Interviewer: Which surface of the target does this antibody cover?

Designer: The target is glutaredoxin 1 from Alphaproteobacteria, and the antibody Fv covers a mostly helical face and an adjoining loop, where charged side chains lie among hydrophobic ones. Every structure and outcome we discuss is a computed prediction, judged at the binding interface, and none is measured.

Interviewer: Here is the target sequence: MYDIYTRPNCVWCVRAKDLLSRKGIKFNDLDITNDDLRNDLKSKAPGIKTIPQIFMNGKRIGDYNDLVEHLKITNKI

And here are the starting heavy and light chains: VH: EVQLQQSGPELEKPGASVKISCKASGYTITDYGMNWVKQSNGKSLEWIGNIYPSIGYKSYNQKFKGRATLTVDKSSSTAYMQLKSLTSEDSAVYYCARLPYTPSQPDYWGQGTTLTVSS VL: DIQMTQSPASLSASVGETVTITCRASKNVDNHLAWYQQKQGKSPQLLVYNAKNLAEGVPSRFSGSGSGTQFSLKINSLQPEDFGSYYCQHEYENTITFGGGTKLEIK

Residues are numbered sequentially along each chain, with no antibody numbering scheme. Each mutant is compared with the reference, meaning the best design so far. What does heavy Y101T, in CDR-H3, do?

Designer: Predicted binding stays about the same. The tyrosine lies against target L19, R22, V68 and I77, and its backbone hydrogen-bonds to target Y64. Threonine keeps that bond and the contacts with L19 and V68. It no longer reaches I77, but it forms a hydrogen bond to R22, which may make up for the lost ring. The starting design remains the reference.

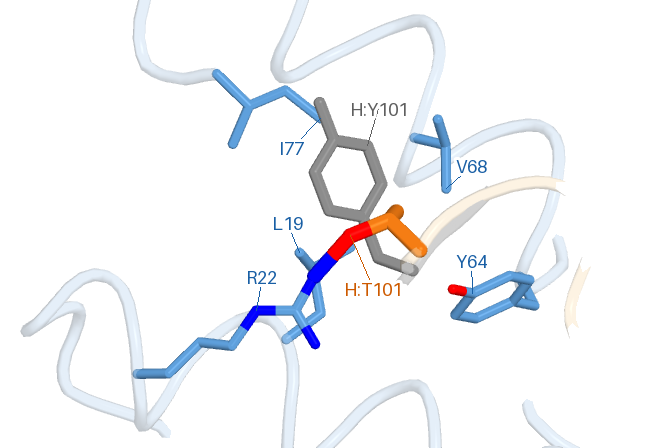
Heavy Y101T beside target L19, R22, Y64, V68 and I77, with the old side chain in gray, the new one in orange and target residues in blue. The close-ups each come from a single predicted structure, whose polar contacts are dashed; the description keeps to bonds found in a majority of the models.

Interviewer: What about heavy Y32N, in CDR-H1, together with heavy Y101K?

Designer: The calculation strongly disfavors that mutant. Heavy Y32 only grazes target R22 in the reference, while heavy Y101 occupies the largely hydrophobic patch beside it. The mutant cannot be placed reliably, so its contacts are unknown. A lysine could be repelled by R22 and be costly to bury, but the asparagine may also contribute.

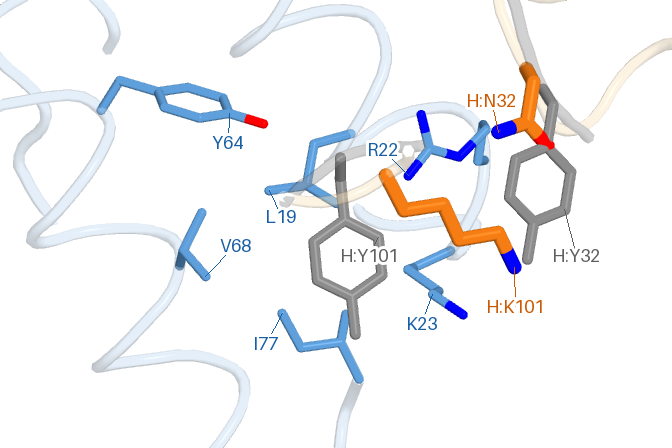
Heavy Y32N and Y101K, shown with target L19, R22, K23, Y64, V68 and I77.

Interviewer: How does heavy S54R fare in CDR-H2?

Designer: It is predicted to weaken binding. The serine hydrogen-bonds to target S21, through its backbone as well as its side chain, and to the backbone of target R22. Arginine still rests against R22 but loses those bonds. The likely explanation is that a short hydroxyl fits this spot, whereas a long, positive side chain sits poorly next to another arginine.

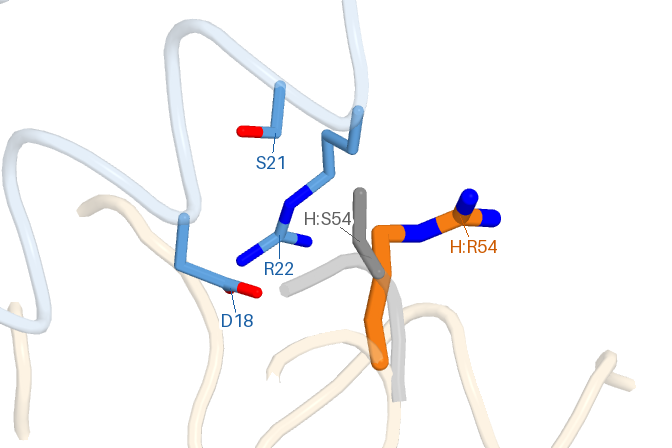
Heavy S54R near target D18, S21 and R22.

Interviewer: And heavy Y52D, in the same loop?

Designer: Binding is predicted to weaken sharply. The tyrosine spreads across target V14, R15 and D18 and hydrogen-bonds to R15. No dependable pose emerges with aspartate, so I can only infer the cause. Its charge might seem to suit R15, but it cannot cover the same surface, and it brings a negative charge close to D18.

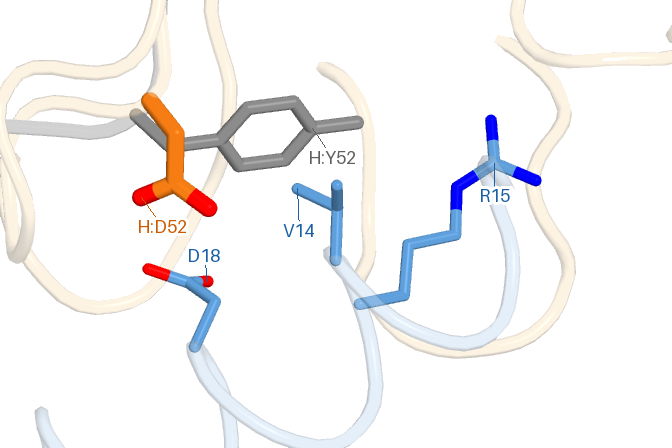
Heavy Y52D, laid onto the reference pose, with target V14, R15 and D18.

Interviewer: What happens with heavy D31E, in CDR-H1?

Designer: The calculation finds little to choose between this mutant and the reference, which stays. Aspartate and glutamate both hydrogen-bond to target R22 through their own backbone. That bond does not use the side chain, which probably explains why extra length makes so little difference.

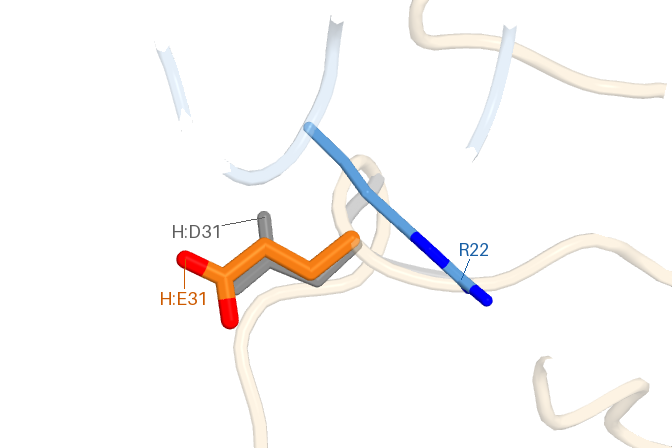
Heavy D31E next to target R22.

Interviewer: On the light chain, what does E91T do in CDR-L3?

Designer: It is disfavored by the calculation. The glutamate forms a salt bridge with target R15, and a short, neutral threonine cannot reproduce that. Losing the charge pair is a plausible cause, though the mutant's placement is too uncertain to say what it touches.

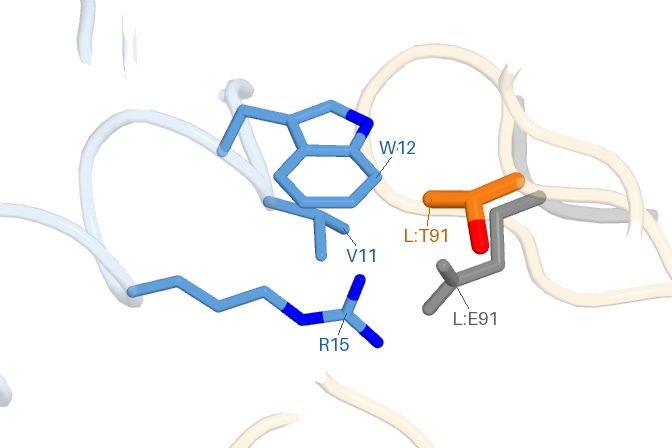
Light E91T with target V11, W12 and R15.

Interviewer: Suppose heavy D31E is combined with heavy Y32F?

Designer: Predicted binding is essentially unchanged, so neither mutation is kept. Heavy E31 retains the backbone hydrogen bond to target R22, and the phenylalanine brushes R22 as lightly as the tyrosine does. The tyrosine hydroxyl seems to contribute little here.

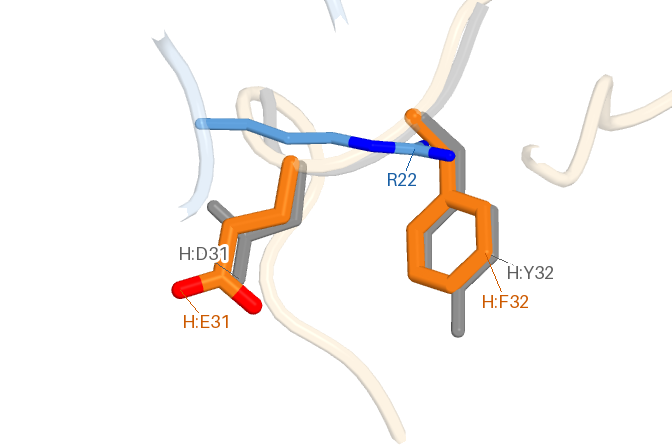
Heavy D31E and Y32F beside target R22.

Interviewer: What about light N94T, in CDR-L3?

Designer: That mutation is predicted to strengthen binding. The asparagine touches target N9 and hydrogen-bonds to the backbone of target V11. Threonine gives up the bond but nestles against both residues, and neighboring light E93 now meets N9 too. A compact, branched side chain with a methyl group may suit the valine better, and an exposed hydrogen bond can be worth little because water competes for it. This mutant becomes the reference.

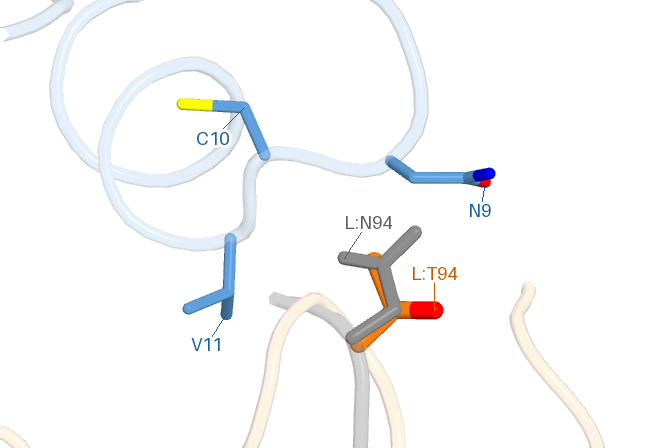
Light N94T alongside target N9, C10 and V11.

Interviewer: From there, how does heavy Y101W do with heavy S104E, both in CDR-H3?

Designer: The pair is predicted to weaken binding greatly. In the reference, heavy Y101 covers the patch around target L19 and V68, while heavy S104 tucks against target W12 and R15 and hydrogen-bonds to R15 through its backbone. The calculation cannot settle on a position for the mutant. Tryptophan may be too bulky, or glutamate may be awkward to bury beside W12 despite the nearby positive charge. This mutant cannot separate those possibilities.

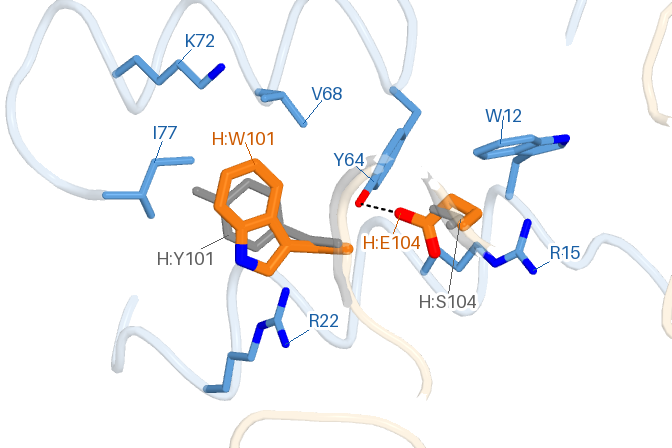
Heavy Y101W and S104E with target W12, R15, R22, Y64, V68, K72 and I77.

Interviewer: What does heavy S54R do now that light T94 is in place?

Designer: Here the calculation disfavors it heavily. Arginine touches target S21 and R22, but the serine's hydrogen bonds are gone again. Other contacts shift as well. Heavy I55 loses target V14, and heavy Y101 loses target V68, which heavy T102 picks up. Light E93 leaves target N9 for a salt bridge with target R7. The antibody seems to shift to accommodate the arginine, and the new contacts do not appear to repay the losses.

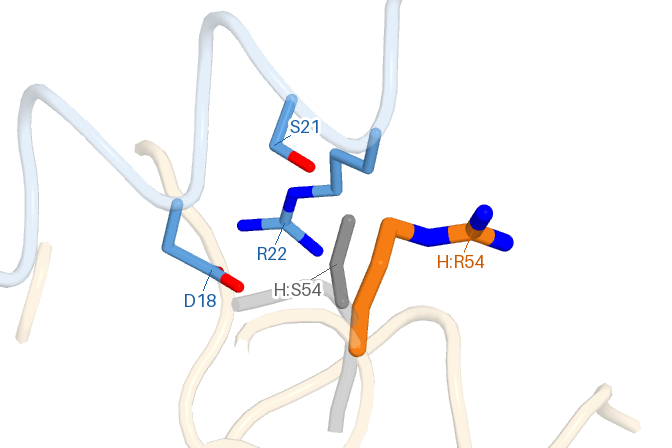
Heavy S54R in the design carrying light T94, near target D18, S21 and R22.

Interviewer: And heavy Y52I together with heavy S104I?

Designer: A large loss of binding is predicted. Heavy I52 touches only target D18, giving up the tyrosine's contacts with V14 and R15, hydrogen bond included. Heavy I104 keeps target W12 and R15 and reaches Y64, but lacks the serine's backbone bond to R15. Meanwhile heavy S54 trades its bonds to target S21 and the R22 backbone for one to D18. Weaker engagement of R15 could explain the result, although neither mutation can be blamed alone.

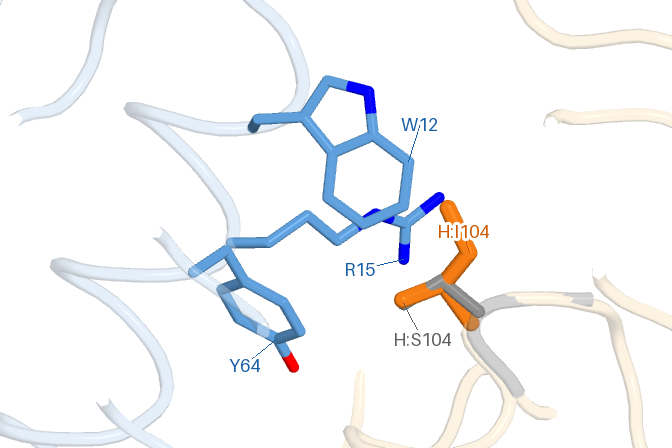
Heavy S104I with target W12, R15 and Y64.

Interviewer: What about heavy Y101T paired with heavy T102L?

Designer: This combination is favored by the calculation. Heavy T101 again contacts target L19 and V68 and hydrogen-bonds to R22 and, through its backbone, to Y64, while giving up I77. Heavy T102 only skims target V68 in the reference, whereas leucine lies against both V68 and Y64, a natural hydrophobic match. Y101T alone is neutral in the starting design, which points toward the leucine, but without a separate T102L mutant the gain belongs to the pair. Both mutations join light N94T in the new reference.

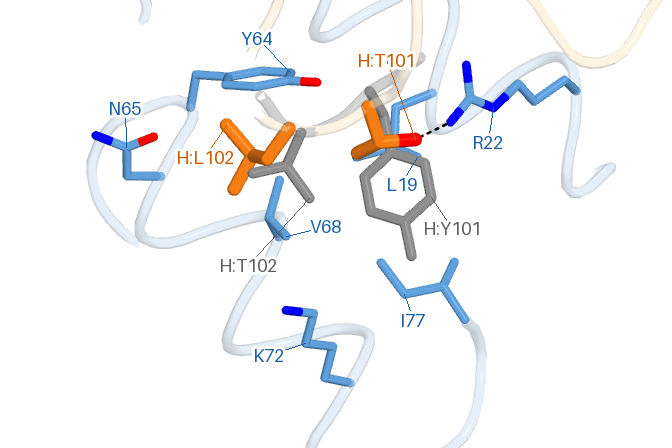
Heavy Y101T and T102L with target L19, R22, Y64, N65, V68, K72 and I77.

Interviewer: How does light E93D fare with light T94L?

Designer: Together they are predicted to weaken binding substantially. Light D93 forms a salt bridge with target R7 in place of the glutamate's contact with N9. Light L94 touches target N9 and V11, just as threonine does. Farther away, light H32 gains contact with target W12, while heavy I55 loses target V14 and K17. The local contacts don't explain so large a drop, though the distant changes suggest that the pair disturbs how the antibody sits.

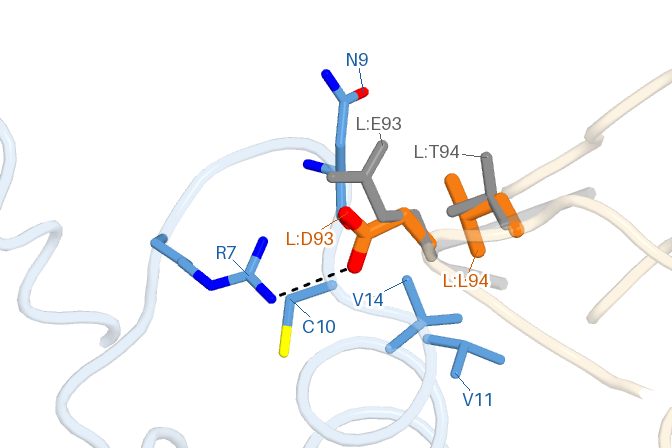
Light E93D and T94L with target R7, N9, C10, V11 and V14.

Interviewer: What happens with heavy S104G and light E91M?

Designer: The calculation comes down strongly against them. Heavy S104 sits against target W12 and R15, while glycine makes no lasting contact. Light E91 touches target V11 and forms the salt bridge with R15, while methionine merely brushes V11 and W12. Heavy T101 also loses target L19 and V68, and heavy L102 loses Y64. Both mutations take a partner away from R15, and glycine may also loosen CDR-H3. The loss of the salt bridge echoes light E91T, but I cannot divide the effect between the mutations.

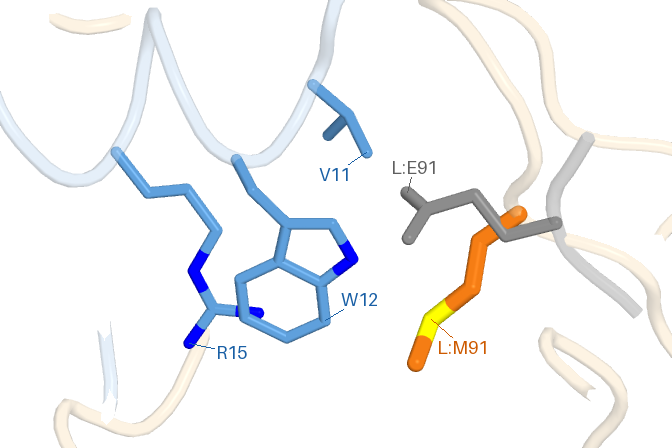
Light E91M beside target V11, W12 and R15.

Interviewer: And heavy L99I, in CDR-H3?

Designer: It is predicted to strengthen binding, and it is carried into the reference. Neither leucine nor isoleucine makes a stable contact with the target, so contacts don't explain the gain. A side chain that branches closer to the backbone might help hold the loop in a useful shape, but that is conjecture.

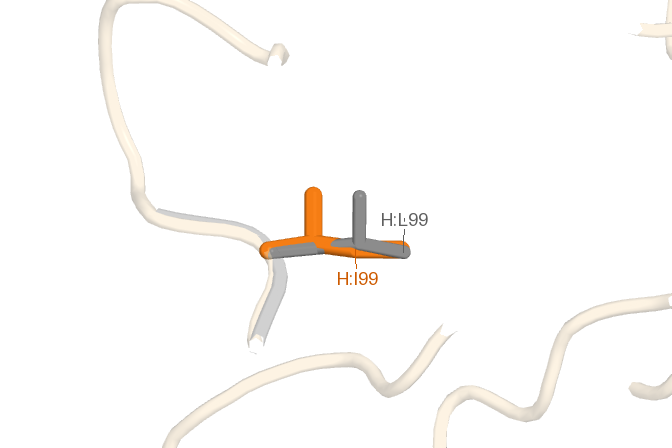
Heavy L99I, with no target residue close enough to be drawn.

Interviewer: Which design comes out best overall?

Designer: The one carrying heavy L99I, Y101T and T102L with light N94T. The calculation strongly favors it over the starting design and models its interface with confidence. Its sequences are: VH: EVQLQQSGPELEKPGASVKISCKASGYTITDYGMNWVKQSNGKSLEWIGNIYPSIGYKSYNQKFKGRATLTVDKSSSTAYMQLKSLTSEDSAVYYCARIPTLPSQPDYWGQGTTLTVSS VL: DIQMTQSPASLSASVGETVTITCRASKNVDNHLAWYQQKQGKSPQLLVYNAKNLAEGVPSRFSGSGSGTQFSLKINSLQPEDFGSYYCQHEYETTITFGGGTKLEIK

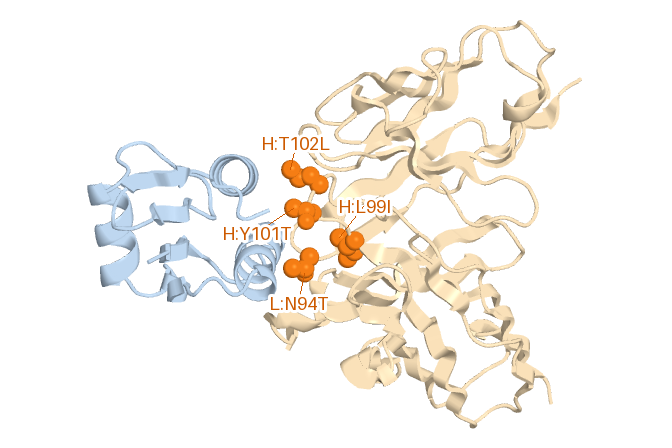
The whole final complex, with the target in pale blue, the antibody in pale orange and the side chains that differ from the start as orange spheres.

Interviewer: So what does this target want from a binder?

Designer: The predictions favor surrounding target R15 with an acidic partner at light 91, a tyrosine at heavy 52 that also covers target V14 and D18, and a serine at heavy 104 against target W12. The case for that serine is less firm, since it changes only in double mutants. They also favor a small hydrogen-bonding serine at heavy 54 for target S21 and R22, with heavy I55 and Y57 resting on V14 nearby.

Across target L19, Y64 and V68, the favored pairing is threonine at heavy 101 with hydrophobic leucine at heavy 102. Target N9 and V11 appear to suit a compact threonine at light 94, beside light E93. Isoleucine is favored at heavy 99 without touching the target, while heavy 31 and 32 tolerate conservative mutations.

The predictions argue against arginine at heavy 54, against replacing the ring at heavy 52 and against removing the charge at light 91. Lysine and tryptophan at heavy 101 are suspect, though only from paired mutations. They also give no reason to chase a salt bridge to target R7, which appears only in disfavored mutants that lose contacts elsewhere.